Researcher: What is the starting design, and how does it sit on its target?

Modeller: It is an antibody Fv against a DUF7344 domain-containing protein from Haladaptatus. Every structure and outcome here comes from prediction, not measurement.

Researcher: The target sequence is: MNHPPQTGHPSTRDLTPSIASNVLANATCRTAIQYFSATETDVTDLDELVDYVHEEVATITAPEQARIELVHIHLPKLADYDVIEYDERSEVIRYRSYPQLEAILDLTTQSEGGDEDDG

The starting design is: VH: QVHLVQSGAEVKEPGSSVTVSCKASGGTFSSDVYSWVRQAPGQGLEWMGGILPGFKAATSAQRFQGRVTFTADESTTTVYMDLSSLRSDDTAVYYCARRGEYYDEETGQYKVAGFDSWGQGTLVTVSS VL: EIVMTQSPATLSLSSGERATLSCRASRSVKRRVAWYQQKPGQAPRLLIYDASRRATGFSARFAGSGSGTEFTLTISSLQSEDSAIYYCQQVPRGARTTFGQGTKVEIK

Folding the sequences together gives this model.
Amino acid sequence: MNHPPQTGHPSTRDLTPSIASNVLANATCRTAIQYFSATETDVTDLDELVDYVHEEVATITAPEQARIELVHIHLPKLADYDVIEYDERSEVIRYRSYPQLEAILDLTTQSEGGDEDDG
Amino acid sequence: QVHLVQSGAEVKEPGSSVTVSCKASGGTFSSDVYSWVRQAPGQGLEWMGGILPGFKAATSAQRFQGRVTFTADESTTTVYMDLSSLRSDDTAVYYCARRGEYYDEETGQYKVAGFDSWGQGTLVTVSS
Amino acid sequence: EIVMTQSPATLSLSSGERATLSCRASRSVKRRVAWYQQKPGQAPRLLIYDASRRATGFSARFAGSGSGTEFTLTISSLQSEDSAIYYCQQVPRGARTTFGQGTKVEIK
């Protein structure tokens, strides 16, 4: 297993407009990333993420709807972008962290995660 | 290695506006987060806001909302801070800084390394 | 907003002594703390990141520690070139960050 050299200077993955558009356009996908940012965890199981998405996304009316969207659309997409690792057998999700994406979310959505907008 | 070079010092009248530029070289400009930090004479560091140039994503700290705008020009790899409605307590050195990132082998995660590159600073003096 | 509070405001010590600077976060920031050194007339320099990792170009005399809400910067065997103001910073993966107010380290 190869590890990139560790430095005091950052290494940066390219964050393309296509990746940002795919993540930011869908509330469920955004909420899945915000889960890790808000809870300060980097590992969760699918059931916990499903519950969080169901609770936070108004258009999702049942946990099974959240599960279907996560398993078949969003988790595979995020894994392809190397944002997460998803083990289908154990249903464990590891957040690989994607600081540029979290920065975009924070810069464009007024911190919808743990800090709600004040009206 | 990223180098940040800022525009020169300015003297401004109250109520006017200022634009400070920060040219970056040596990095991946469009995907780097750039911040603006100011320091009034004898005071500490105050984060003003930041920008991610390739996505034109920018925000400001609440106390500057409505007065500051951050922009970027990818062709010149330059970020800009525009501060309007200047007052005497806006007299400060204004820094641009780039946020560093690194891969942590122990956790398997990309992490933020703080502001690892800073411009030389731009003194803006607002006469009373 | 996460408030970072540094103490003491000023630390006056003799050359060769150990300096201990404190930084407290208003809520847990895990290990997401950076420290900066700023000498008069200069921009800040990143000194410590992720609470304890030393940036390139700083000697092993500088050590950071802590997690959660309590963080410490230690300078063993203080040298004249270490006279500066030191700032801590909470550095989230998002973009919104805050700095402590600084601790001035002076050599008597």

Modeller: Numbering is sequential along each chain, not an antibody scheme. Binder residues are marked heavy or light; the rest are the target's. Heavy CDR2 covers a hydrophobic patch around Ile104 and Leu107, heavy CDR3 lies along Arg96 to Gln100, and light-chain arginines meet acidic Glu40, Asp42 and Glu102. Each trial modifies the best design so far, the parent.

Researcher: What about heavy leucine 52 to tryptophan with light arginine 93 to lysine?

Modeller: Heavy Leu52 rests against Gln100 and Ile104; light Arg93 forms salt bridges with Asp42 and Glu102. The pair comes out far behind in the prediction. No reliable pose emerges, so contacts cannot explain why.

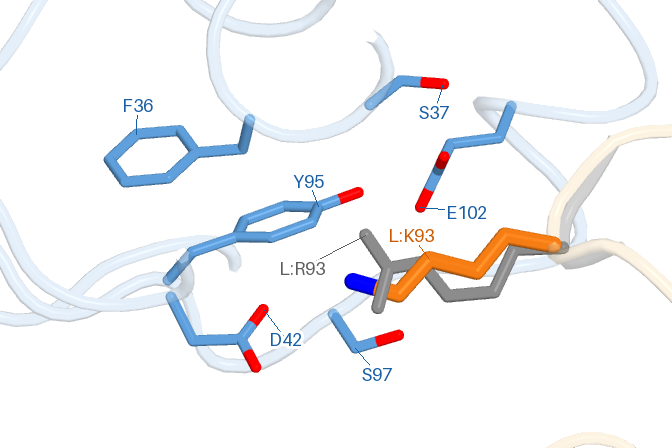
Light arginine 93 to lysine, overlaid on the parent's pose near Asp42 and Glu102, with the old side chain gray, the new orange and target residues blue. Here and below, any dashes link polar atoms that lie close in one sampled model; the description keeps to bonds found in a majority of the models.

Researcher: And heavy glutamate 101 to asparagine with light glycine 94 to lysine?

Modeller: Heavy Glu101 touches Pro99 and hydrogen-bonds to Gln100, while light Gly94 grazes Glu102, Ala103 and Asp106. This is a poorer predicted binder. Its placement is uncertain, and neither change can be singled out.

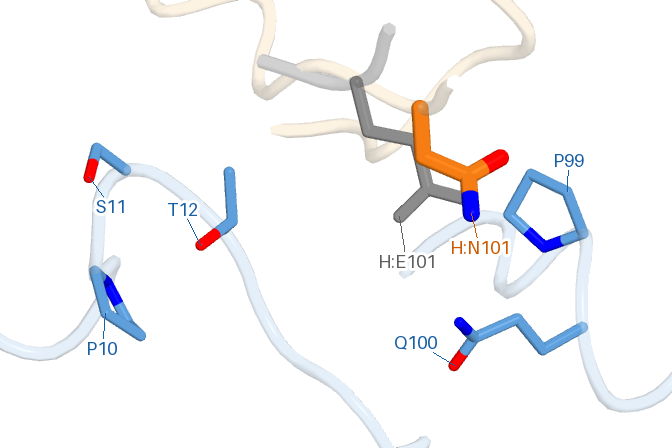
Heavy glutamate 101 to asparagine, near Pro99 and Gln100.

Researcher: Heavy threonine 59 to valine, together with light arginine 93 to leucine?

Modeller: Heavy Thr59 lies against Leu107; light Arg93 contacts Tyr95 besides its acidic partners. The modelled interaction gets much weaker, with no trustworthy pose. Losing the positive charge is a plausible cause, but this trial does not isolate it.

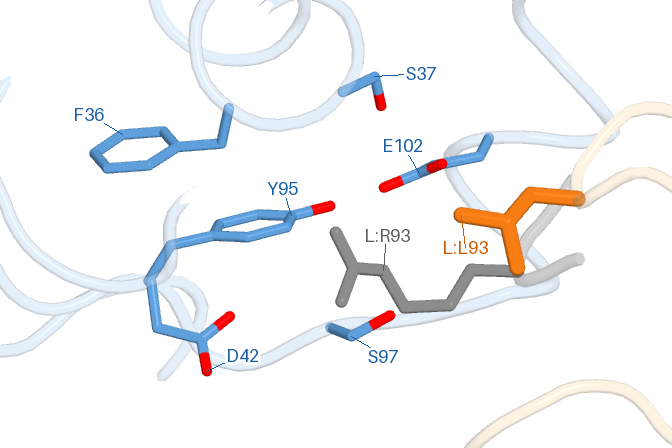
Light arginine 93 to leucine, near Asp42, Tyr95 and Glu102.

Researcher: What does heavy lysine 111 to tyrosine do?

Modeller: The lysine only brushes Pro99. The variant comes out about level in the prediction, so the parent stays. The pose shifts, and the tyrosine hydrogen-bonds to Asp42 and leans on Ser97. New contacts evidently need not bring a net gain.

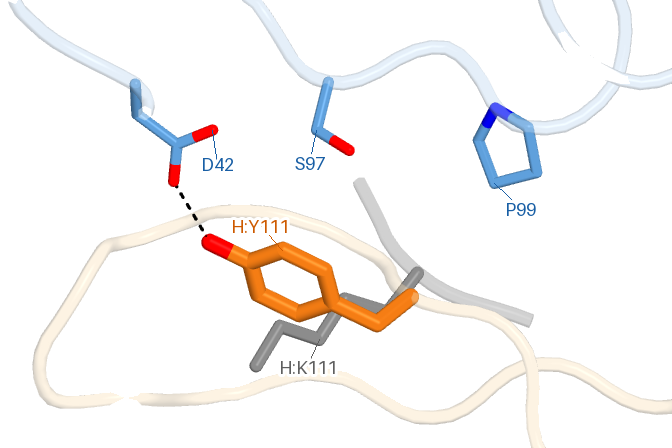
Heavy lysine 111 to tyrosine, with Asp42, Ser97 and Pro99.

Researcher: And light proline 92 to methionine?

Modeller: The proline has no consistent target contact. This is a better predicted binder, and it becomes the parent. Methionine settles against Glu40, and in the shifted pose heavy CDR3 picks up Thr7, His9 and Thr12. The longer side chain probably helps, and removing proline may also free the loop.

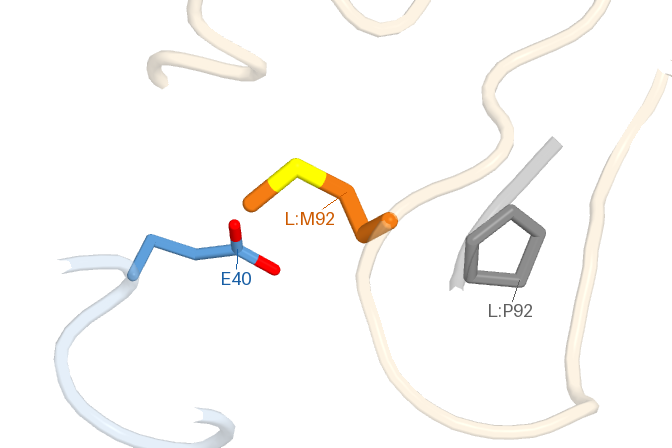
Light proline 92 to methionine, beside Glu40.

Researcher: How about heavy glutamate 101 to serine?

Modeller: In this parent, the glutamate lies against Thr12, Pro99 and Gln100. The modelled interaction gets far weaker. Serine only skims those residues, suggesting it is too short to fill the space.

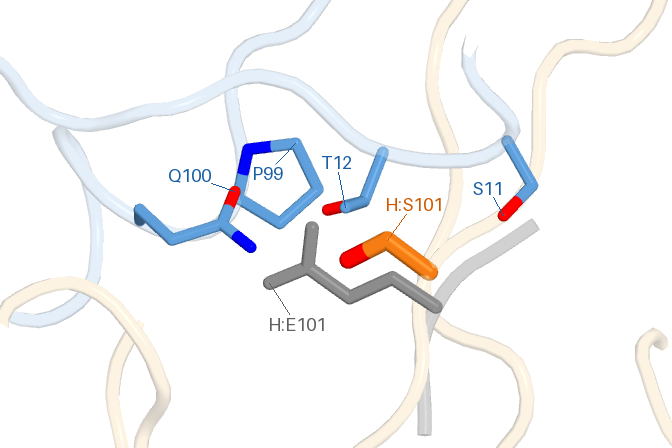
Heavy glutamate 101 to serine, with Thr12, Pro99 and Gln100.

Researcher: Heavy phenylalanine 55 to leucine, plus heavy tyrosine 110 to serine?

Modeller: Heavy Phe55 covers Leu15, Ala20 and Ile104. Heavy Tyr110 spans Ser11 to Arg13 and Pro99, and hydrogen-bonds to the Pro10 backbone. The result is a much poorer predicted binder. The pose moves; leucine keeps phenylalanine's partners, but serine retains only Pro99 and a backbone hydrogen bond to Ser97. That points toward the lost tyrosine packing, though either change could contribute.

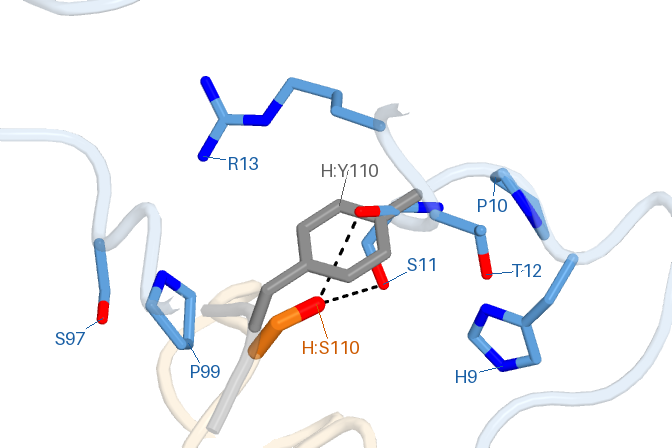
Heavy tyrosine 110 to serine, with His9 to Arg13, Ser97 and Pro99.

Researcher: What about heavy tyrosine 103 to isoleucine?

Modeller: The tyrosine sits against His9. The variant comes out behind in the prediction. Isoleucine reaches Gly8 and His9, but heavy CDR3 loses hydrogen bonds to Pro10 and Ser11, so the branched side chain may disturb the surrounding loop.

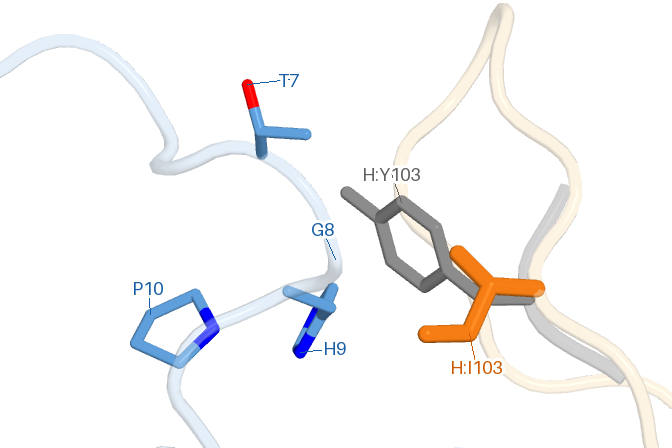
Heavy tyrosine 103 to isoleucine, alongside Thr7 to Pro10.

Researcher: And light methionine 92 to asparagine?

Modeller: The methionine presses against Glu40. With asparagine, the modelled interaction gets much weaker. It hardly reaches Glu40, and heavy CDR3 loses contacts with Thr7, Ser11 and Thr12. Removing proline therefore seems insufficient; methionine's length and nonpolar character probably matter.

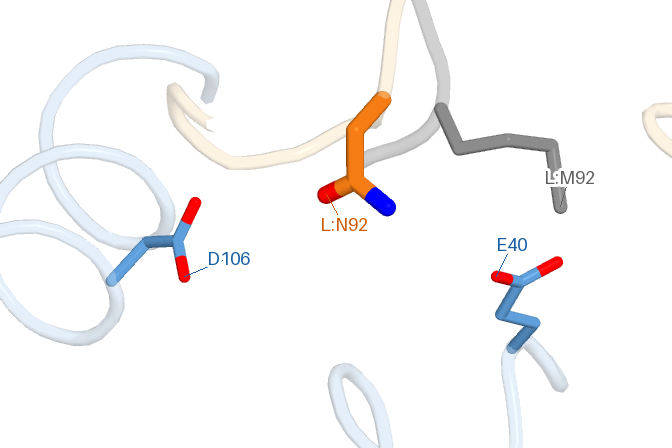
Light methionine 92 to asparagine, with Glu40 and Asp106, the parent overlaid on the variant's pose.

Researcher: Heavy tyrosine 102 to threonine with light arginine 93 to glutamine?

Modeller: Heavy Tyr102 pairs backbone to backbone with Ser11. Light Arg93 has its salt bridges and now also hydrogen-bonds to the Phe36 and Thr41 backbones. Together the changes give a poorer predicted binder. In the altered pose, threonine has no lasting contact and glutamine merely grazes Asp106. A neutral amide cannot form salt bridges, which may explain part of the loss.

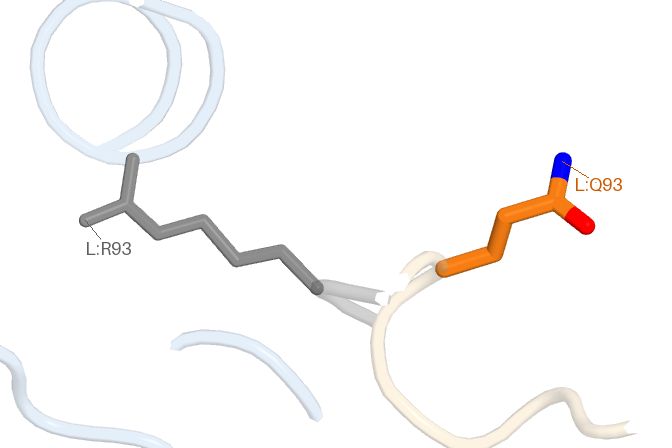
Light arginine 93 to glutamine, with the parent overlaid on the variant's pose.

Researcher: What does heavy glutamate 101 to leucine do?

Modeller: The glutamate again touches Thr12, Pro99 and Gln100. Leucine comes out behind in the prediction, though less so than serine, and keeps only Pro99. Bulk seems to do part of the job, while the carboxylate may better suit the polar neighbours.

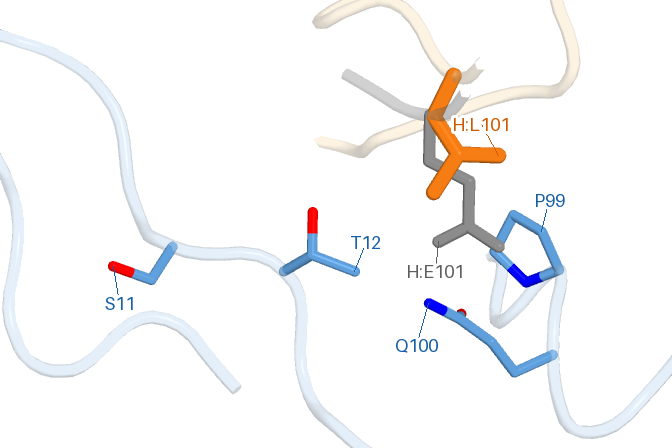
Heavy glutamate 101 to leucine, with Thr12, Pro99 and Gln100.

Researcher: Heavy tyrosine 110 to leucine, plus light valine 33 to leucine?

Modeller: Heavy Tyr110 contacts Pro10 to Arg13, Ser97 and Pro99; light Val33 has no regular target contact. The modelled interaction gets stronger, and both changes enter the parent. Heavy Leu110 keeps Thr12, Arg13, Pro99 and the Ser97 bond, light Leu33 still lacks a stable contact, and heavy Ser31 gains a hydrogen bond to Asp14. Hydrophobic bulk without a ring appears sufficient at heavy 110, but the credit cannot be divided.

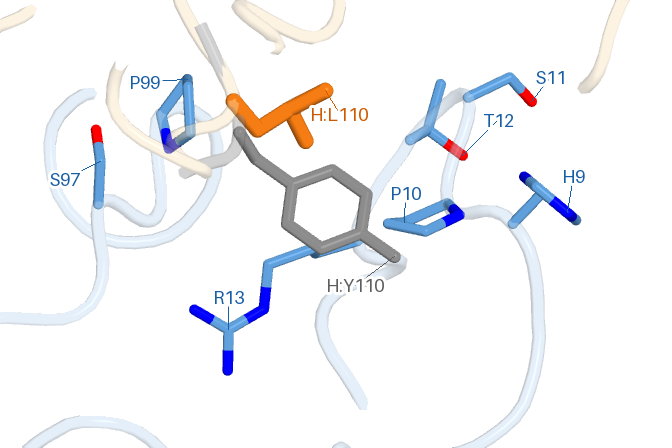
Heavy tyrosine 110 to leucine, with His9 to Arg13, Ser97 and Pro99.

Researcher: And light arginine 93 to leucine by itself?

Modeller: The arginine still bridges Asp42 and Glu102 and bonds to the Phe36 and Thr41 backbones. The variant falls far behind in the prediction. Leucine loses that whole network and just brushes Asp106. This isolates the position, and suggests that the acidic site needs a positively charged hydrogen-bond donor.

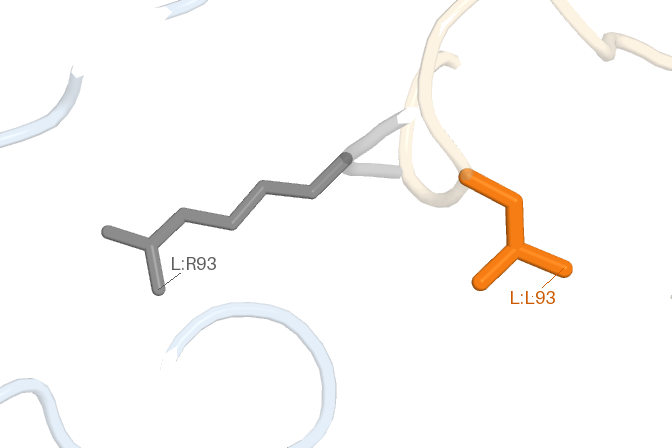
Light arginine 93 to leucine, with the parent overlaid on the variant's pose.

Researcher: What about heavy serine 31 to tyrosine with light glycine 94 to alanine?

Modeller: Heavy Ser31 hydrogen-bonds to Asp14 and, through its backbone, Gln100; light Gly94 skims Glu102, Ala103 and Asp106. This is a far poorer predicted binder. Tyrosine rests on Gln100 without either bond, while alanine touches Ala103 and bonds through its backbone to Asp106. The pose shifts, separating heavy Phe55 from Leu15 and light Met92 from Glu40. Extra bulk at either site may displace the binder.

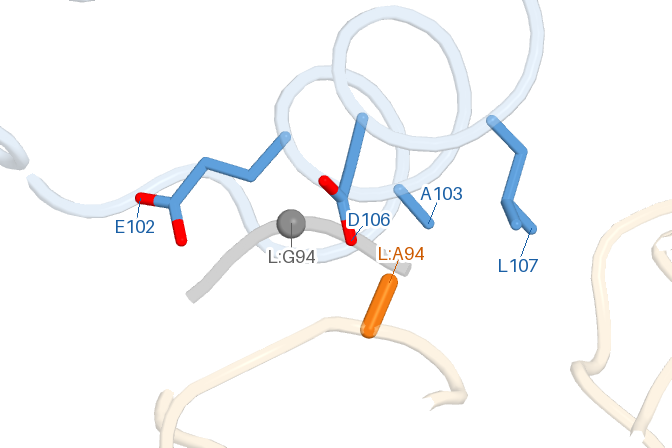
Light glycine 94 to alanine, with Glu102, Ala103, Asp106 and Leu107.

Researcher: Which design is best overall?

Modeller: The one carrying light proline 92 to methionine, heavy tyrosine 110 to leucine and light valine 33 to leucine. It is a far better predicted binder than the start, with moderate confidence in its interface.

Its sequence is: VH: QVHLVQSGAEVKEPGSSVTVSCKASGGTFSSDVYSWVRQAPGQGLEWMGGILPGFKAATSAQRFQGRVTFTADESTTTVYMDLSSLRSDDTAVYYCARRGEYYDEETGQLKVAGFDSWGQGTLVTVSS VL: EIVMTQSPATLSLSSGERATLSCRASRSVKRRLAWYQQKPGQAPRLLIYDASRRATGFSARFAGSGSGTEFTLTISSLQSEDSAIYYCQQVMRGARTTFGQGTKVEIK

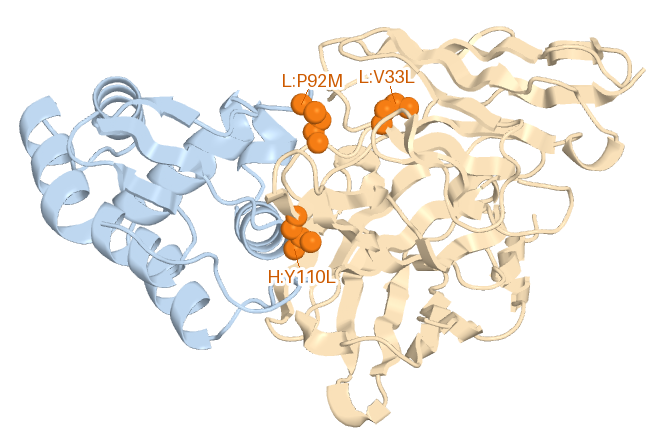
The final complex, with the target pale blue, the binder pale orange and the changed side chains as orange spheres.

Researcher: So what does this target want from a binder?

Modeller: The predictions favor arginine at light 93, between Asp42 and Glu102, and a long nonpolar side chain at light 92, against Glu40. Around Pro99, they favor glutamate at heavy 101 and hydrophobic bulk at heavy 110, with tyrosine at heavy 103 meeting the target's N-terminal stretch. Heavy Leu52, Phe55, Ala57 and Thr59 cover the patch around Ile104 and Leu107, though no trial isolates their preferences.

The predictions argue against leucine at light 93, short polar residues at light 92 or heavy 101, and aliphatic replacements at heavy 101 or 103. Less certainly, since those changes come in pairs, they discourage lysine or glutamine at light 93, serine at heavy 110, and enlarging heavy Ser31 or light Gly94.